Researcher: The site on this Gossypium glutathione transferase is a mostly helical surface where greasy side chains mingle with charged and polar ones. A binder has to cover the first kind without burying the second unpartnered. Ours is a 63-residue minibinder.

The target sequence: MDGSGVSPIQSSNQALIRQMIVNPIYGIAPDEKIIEIELQDLDKLLDVYEERLSEYKYLGGDFYSMADLHHIPYLVYFMRSSKSSIVISRPCVNAWWNDISSRPASVKVVELMKLKILFSFDEI

The starting binder: MNIEDVIDLLIFLAAAENPQLSKEKRERGISFMKSILEKNKDDDDEEYKELYDYYKEKLDKLQ

Predicted structure:
């Protein structure tokens, strides 16, 4: 990623987070039309990621970095969904995801997110 | 700024921008974003600079 001010996946994935995480917390059914639109954008981004990761092991180059870690909050819930096949079908992206998501720092991120979700329920 | 702050900003921005939530819940999301960004306004950490700017821009547009 060229560092042009924001990761492309952050912009595309925010609407998915609204539909898949926030809305269910408040008893609102996900809107499948919004999800479909955002998946089209994510699908295009994953082609760019596949090409990058076919050339470098990690998003920042040959070494794991914060660029990789910052993807965990955006992708962890998506990868648990029925839509995860667009990642799994891309061998370099899939290998990259399995590598970064299994790291201790990533496990900690997931646990912190679970606590934040539980906190939000308490405030309803 | 740390990864816990990023997680908070991610969740609260998603709530703050969500027209399907009540005004009270959207404003609560905005309030939490303000608190986190203010706490980190003088942070020199280059690894989080881009993320700080992203969420700051989003917050400014919500106000």
């Amino acid at each position: 990623m060229d560092g042009s001010g924001v990761s492309p996946i952050q912009s595309s994935n925010q609407a998915l987070i609204r539909q898949m995480i926030v809305n269910p917390i408040y008893g609102i059914a996900p809107d499948e039309k919004i999800i479909e639109i955002e998946l089209q954008d994510l699908d295009k981004l994953l082609d760019v990621y596949e090409e990058r990761l076919s050339e470098y092991k990690y998003l920042g180059g040959d070494f794991y970095s914060m660029a990789d870690l910052h993807h965990i909050p955006y992708l962890v819930y998506f990868m648990r969904s029925s839509k995860s096949s667009i990642v799994i079908s891309r061998p370099c992206v899939n290998a990259w995801w399995n590598d970064i998501s299994s790291r201790p720092a990533s496990v900690k991120v997931v646990e912190l997110m679970k606590l934040k979700i539980l906190f939000s329920f308490d405030e309803i | 700024m740390n990864i816990e702050d990023v997680i908070d900003l991610l969740i609260f921005l998603a709530a703050a921008e969500n027209p399907q939530l009540s005004k009270e819940k959207r404003e609560r999301g905005i309030s939490f974003m303000k608190s986190i960004l203010e706490k980190n306004k003088d942070d020199d950490d280059e690894e989080y600079k881009e993320l700080y700017d992203y969420y700051k821009e989003k917050l400014d547009k919500l106000q």

Modeller: Every structure and every effect on binding here is computed, with nothing measured. At the start, the binder's first helix lies across target P73, Y74 and M113, the following loop reaches N23 and Y26, and the third helix meets H70 and Y74. Each candidate is compared with the parent sequence, the best design so far.

Researcher: How does L10E+E47K+E50N+L51I fare?

Modeller: It underperforms in silico, with no reliable pose. In the parent sequence, binder L10 rests against target I17, P73 and Y74, while E47, E50 and L51 touch target M66, V6 and H70 respectively. A carboxylate in the nonpolar spot at position 10 is plausibly costly, but four mutations share this result.

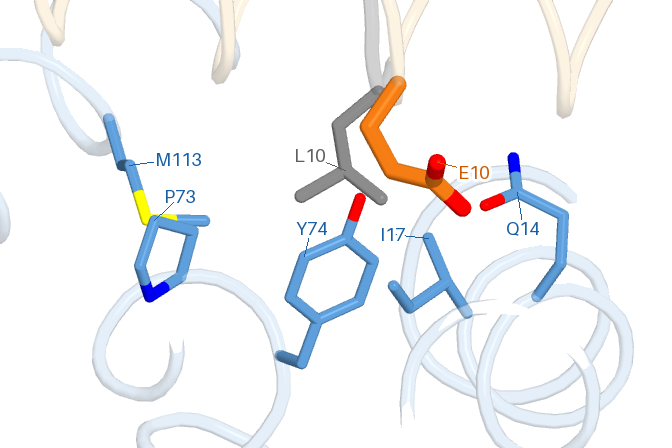
L10E overlaid on the earlier pose near target I17, P73 and Y74, with the old side chain gray, the new one orange and target residues blue. These views use one predicted model apiece and draw its polar contacts as dashes; only those that persist from model to model count as bonds in the text.

Researcher: What about E4I+L10D+A14N+L51E?

Modeller: That is computed to be unfavorable, and its placement is uncertain. Isoleucine cannot keep binder E4's salt bridge to target K116, asparagine enlarges the small A14 beside target R18, and two interface leucines become acids. Any of these could hurt.

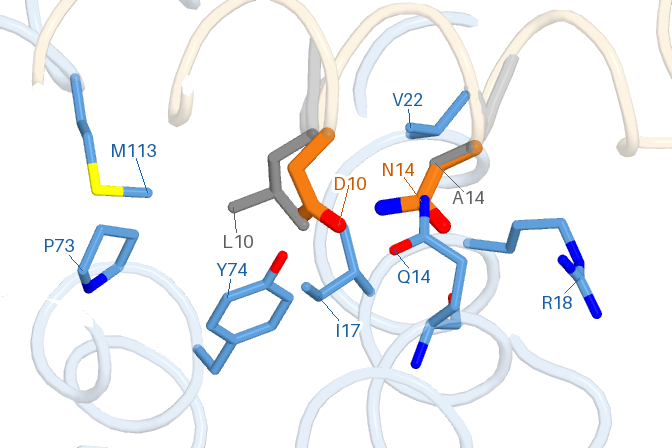
L10D and A14N overlaid on the earlier pose, near target I17, R18, P73 and Y74.

Researcher: And L10M+Q20L+L51Y+L59F?

Modeller: It is inferior by the score, without a dependable pose. Methionine keeps position 10 nonpolar, but leucine cannot form binder Q20's hydrogen bond to target N23, and tyrosine adds bulk beside target H70. Binder L59 has no consistent target contact to lose. The effects cannot be separated.

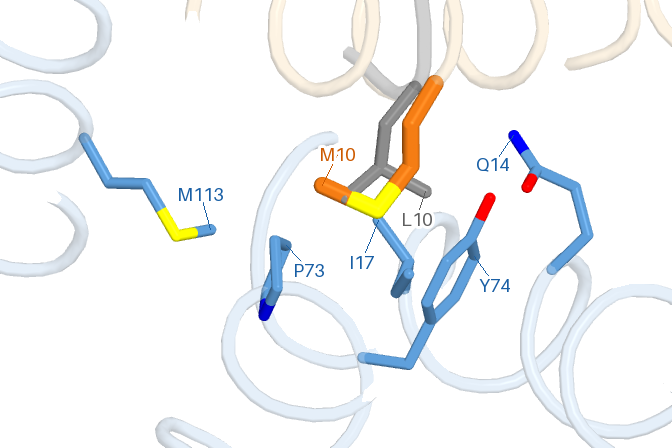
L10M overlaid on the earlier pose, near target I17, P73 and Y74.

Researcher: What does D8E+L10D+Q20E+F32K do?

Modeller: This candidate underperforms in silico and has no clear docking position. It lengthens the binder acid paired with target K116, adds negative charge at positions 10 and 20, and replaces F32, which only grazes target E123. An acid facing the target's I17, P73 and Y74 is again a suspect, though never in isolation.

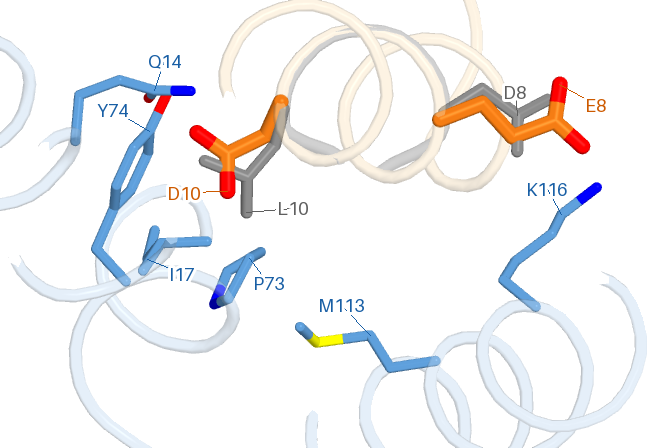
L10D and D8E overlaid on the earlier pose, near target I17, P73, Y74 and K116.

Researcher: What happens with Q20L alone?

Modeller: The mutation is computed to be unfavorable, and the pose becomes unreliable. Binder Q20, in the loop after the first helix, hydrogen-bonds to target N23 and leans on I28. Leucine could supply only the nonpolar contact, so the hydrogen bond may matter in this particular background.

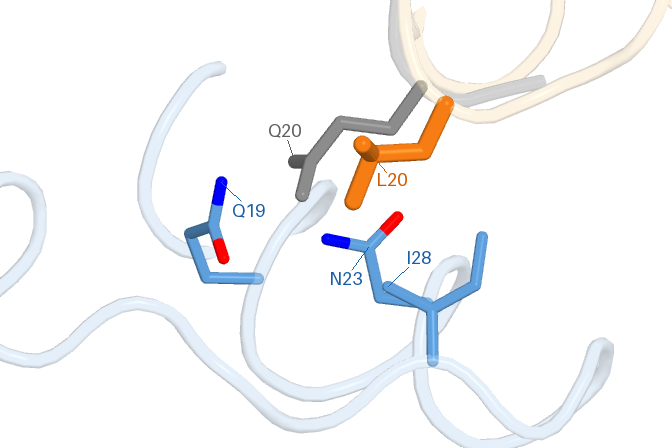
Q20L overlaid on the earlier pose, near target Q19, N23 and I28.

Researcher: And E17I?

Modeller: It is inferior by the score, with no trustworthy pose. Binder E17, at the end of the first helix, forms a salt bridge with target R18. Isoleucine offers that arginine no polar partner, and its branched shape is less comfortable in a helix. Either could contribute.

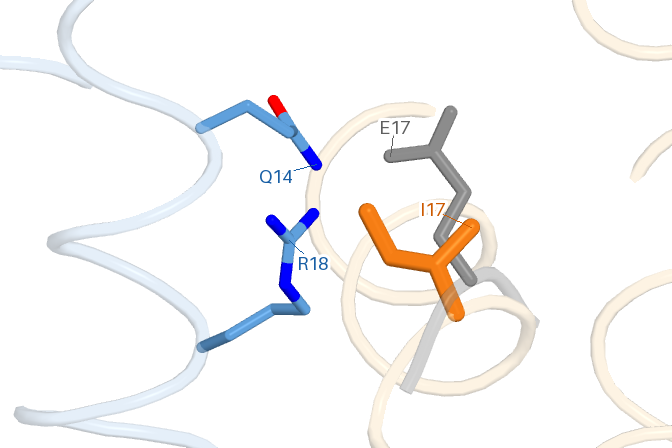
E17I overlaid on the earlier pose, near target Q14 and R18.

Researcher: How about E4D+N18H+R28L+L51E?

Modeller: The combination underperforms in silico, and its binding mode is unresolved. It shortens the acid reaching target K116, replaces binder N18, which hydrogen-bonds to target N23, and puts a charge where L51 lies against target H70. Binder R28 only brushes target E123. No single cause stands out.

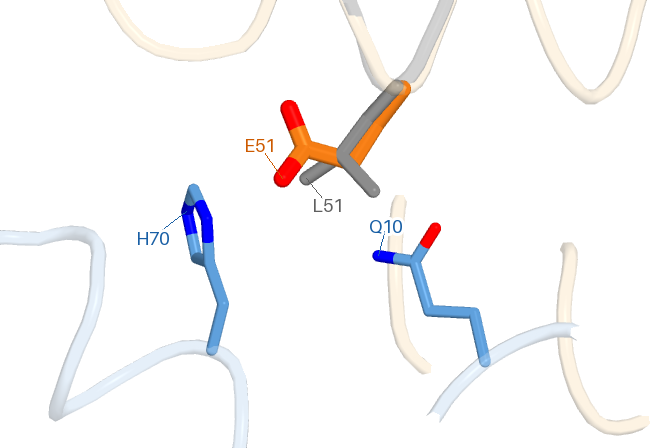
L51E overlaid on the earlier pose, near target Q10 and H70.

Researcher: What comes of E4D+Y48Q?

Modeller: The pair is computed to be unfavorable, with no settled pose. Binder Y48 lies against target M66 and H70, and glutamine lacks its broad aromatic face. Aspartate at position 4 also has less reach toward target L112 and K116. Either loss might be responsible.

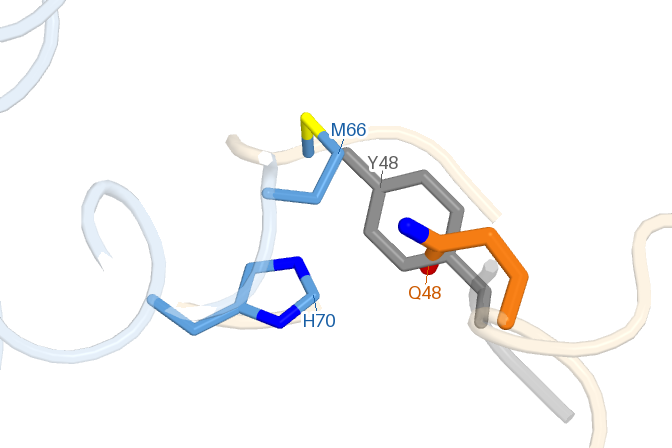
Y48Q overlaid on the earlier pose, near target M66 and H70.

Researcher: What about L13E+F32K?

Modeller: It outperforms the parent sequence in silico by a wide margin and takes its place. Binder L13 simply touches target Q14, whereas E13 also hydrogen-bonds to it. K32, in the second helix, makes no lasting target contact. Meanwhile, binder L10 loses its backbone hydrogen bond to Q14, and E17 its salt bridge to target R18, so that ion pair appears dispensable. The new hydrogen bond may help, as may replacing a little-used aromatic ring with lysine, but neither mutation is isolated.

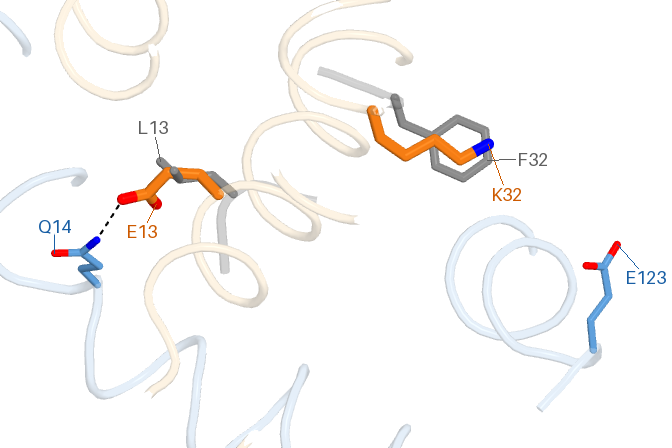
L13E and F32K, with target Q14 and E123.

Researcher: On that background, what does L51P do?

Modeller: It is inferior by the score. Binder L51 sits against target Q10 and H70, while proline hardly reaches them, and binder Y55 loses its hydrogen bond to target Y74. Proline probably disturbs the third helix as well as shrinking the contact. Binder F12 and K25 gain contacts around target S120 and I124, apparently without compensating.

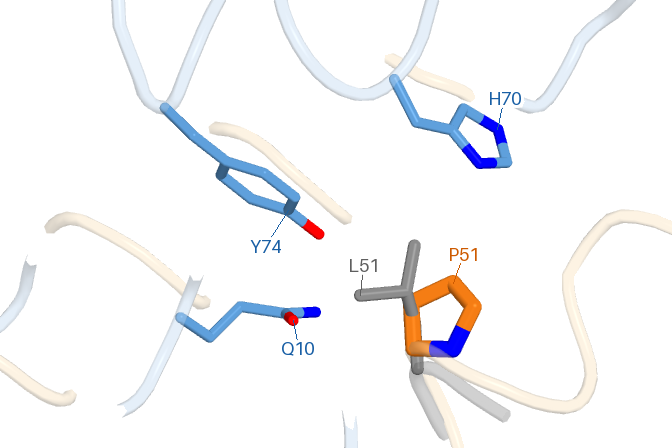
L51P, with target Q10, H70 and Y74.

Researcher: And I11L?

Modeller: This one is computed to be favorable and joins the parent sequence. Binder I11, in the first helix, only skims target V22 and I117. Leucine settles against target F121, and binder I3 picks up a contact with target H70. Moving the branch one carbon outward seems to let a side chain of the same size reach the aromatic ring.

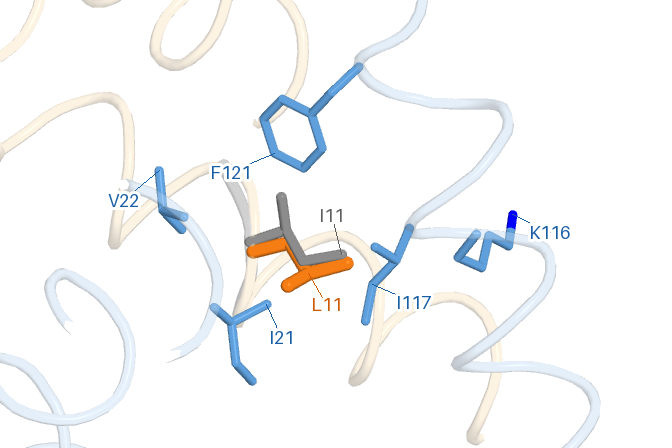
I11L, with target V22, I117 and F121.

Researcher: How does N18R+Y55Q compare?

Modeller: It underperforms badly in silico, leaving no credible pose. Binder N18 lies against target R18 and hydrogen-bonds to N23, so arginine here would bring like charges together. Glutamine at 55 may be too short to keep the tyrosine's hydrogen bond to target Y74. Both explanations remain open.

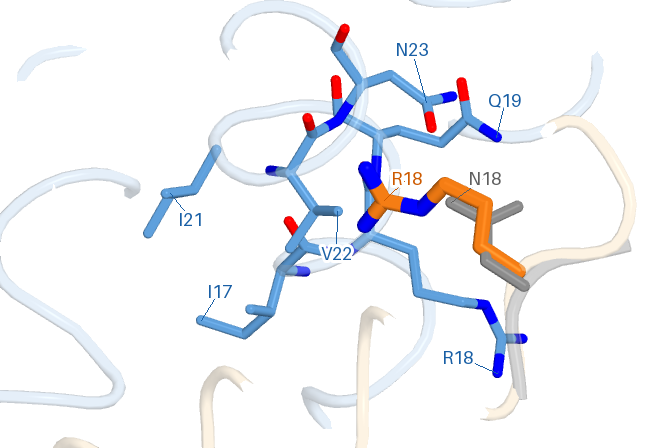
N18R overlaid on the earlier pose, near target R18, V22 and N23.

Researcher: What about I3L?

Modeller: It is far inferior by the score. Binder I3, near the start of the first helix, touches target H70 and V109. Leucine meets target L69 instead, and binder Y54 loses contact with target S11. This is the same isomer swap as at position 11, with the opposite result, which suggests that shape matters beyond greasiness.

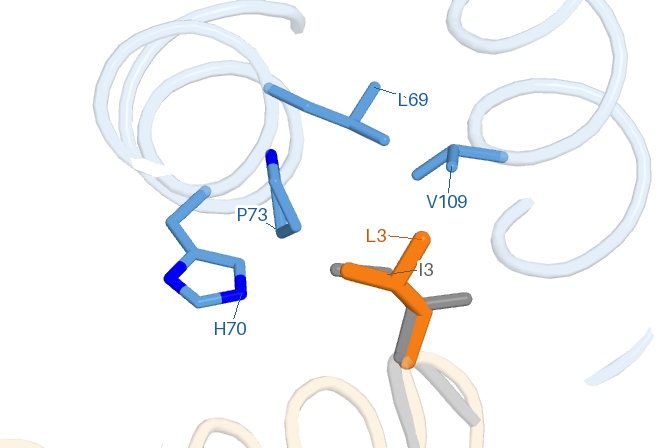
I3L, with target L69, H70, P73 and V109.

Researcher: And I3K+I7V+Q20E+L21W?

Modeller: That is computed to be strongly unfavorable, and the pose is doubtful. Lysine brings charge to binder I3's spot beside target V109, and valine trims I7, which nestles among target P73, L112, M113 and K116. In the loop, the binder's Q20, now hydrogen-bonded to target Q19 and N23, turns acidic, and L21 grows much larger beside target Y26. The blame cannot be divided.

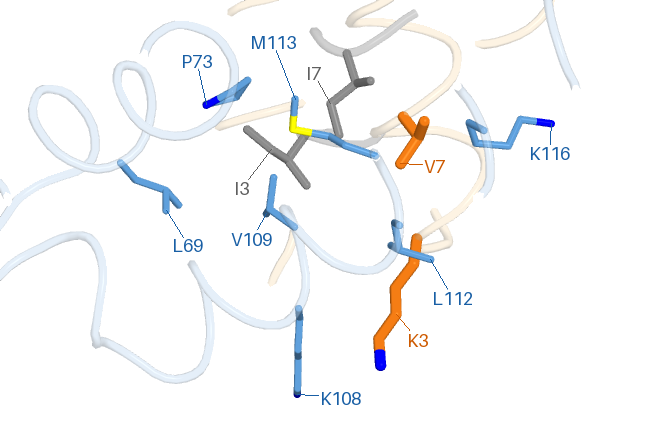
I7V and I3K, with target P73, V109, L112, M113 and K116.

Researcher: What does A15V give?

Modeller: It underperforms in silico. Binder A15 scarcely touches target V22 and F121, and valine presses against both, so the contacts do not explain the loss. Crowding, or valine's weaker preference for a helix, is a possible reason.

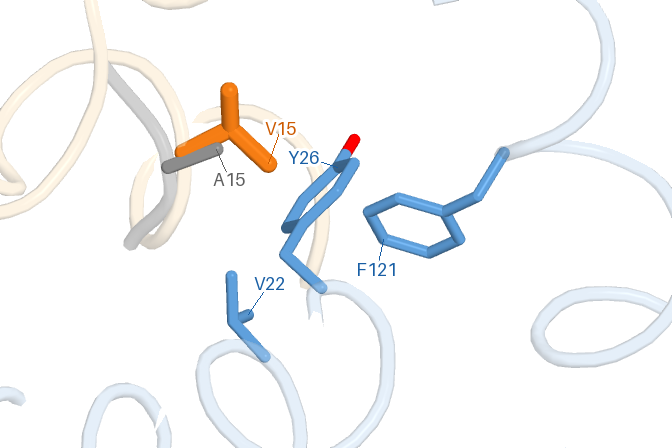
A15V, with target V22, Y26 and F121.

Researcher: How about E4L+L10Q?

Modeller: It is much inferior by the score and cannot be placed reliably. Leucine removes binder E4's salt bridge to target K116, and glutamine puts an amide against target I17, P73 and Y74. Every candidate with a polar residue at binder position 10 has lost, which hints at a nonpolar preference, although each carries other mutations.

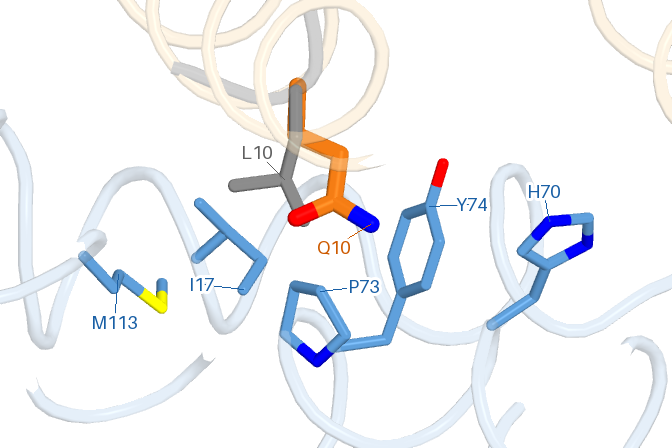
L10Q overlaid on the earlier pose, near target I17, P73 and Y74.

Researcher: And E4Q+L10M+E13L+Q20L?

Modeller: It outperforms in silico and becomes the parent sequence. Binder Q4 stays against target L112 and K116 without the salt bridge. M10 keeps the contacts with target I17, P73 and Y74 and regains the backbone hydrogen bond to Q14. L13 still touches Q14 but gives up glutamate's hydrogen bond, and L20 trades hydrogen bonds to target Q19 and N23 for contact with I28. No one mutation can claim the gain. Q20L loses alone in the starting binder, so either its effect depends on the background or the other changes outweigh it.

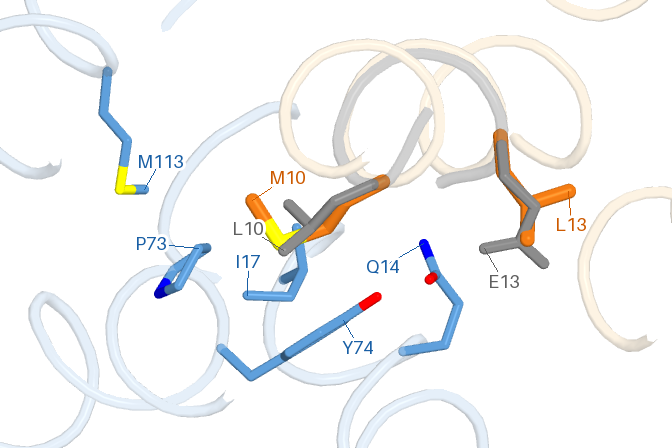
L10M and E13L, with target Q14, I17, P73 and Y74.

Researcher: Which design comes out best overall?

Modeller: That one. It is far superior to the start by the score, with a confidently predicted interface. It carries E4Q+L10M+I11L+Q20L+F32K, and position 13 is back to leucine.

Its sequence: MNIQDVIDLMLFLAAAENPLLSKEKRERGISKMKSILEKNKDDDDEEYKELYDYYKEKLDKLQ

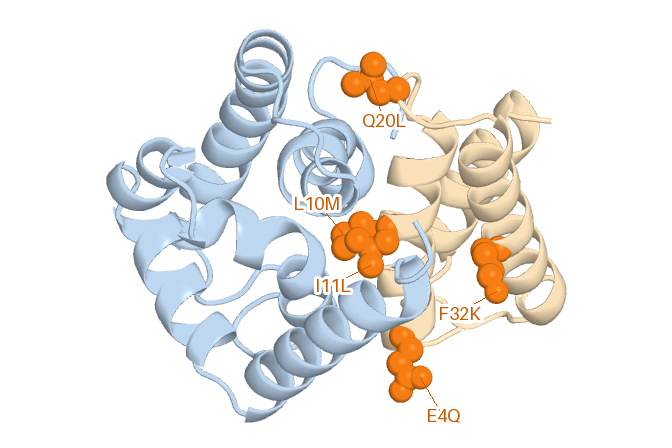
The final complex, with the target pale blue, the binder pale orange and side chains that differ from the start as orange spheres.

Researcher: So what does this target want from a binder?

Modeller: The predictions favor a first helix with a well-fitted nonpolar face. That means binder I3 against target H70, P73 and V109, I7 against P73 and M113, methionine or leucine at 10 against I17, P73 and Y74, and L11 against F121, with alanine kept at 15. The favored design also has binder L21 on target Y26, Y48 on M66 and H70, and L51 on Q10, H70 and Y74.

Polar contacts accompany this packing. Binder D8 pairs with target K116, N18 hydrogen-bonds to N23, and Y55 to Y74, though none of these residues is changed alone. The best design manages without the salt bridge from position 4 or side-chain hydrogen bonds from 13 and 20, and has lysine at the peripheral position 32.

Single mutations argue against leucine at 3, valine at 15, proline at 51 and, in the starting background, isoleucine at 17 and leucine at 20. Combined mutations suggest, less firmly, avoiding polar side chains at 10 and charge at 3 or 51. Above all, the predictions favor side chains whose shape fits their spot, since added contact alone does not ensure a gain.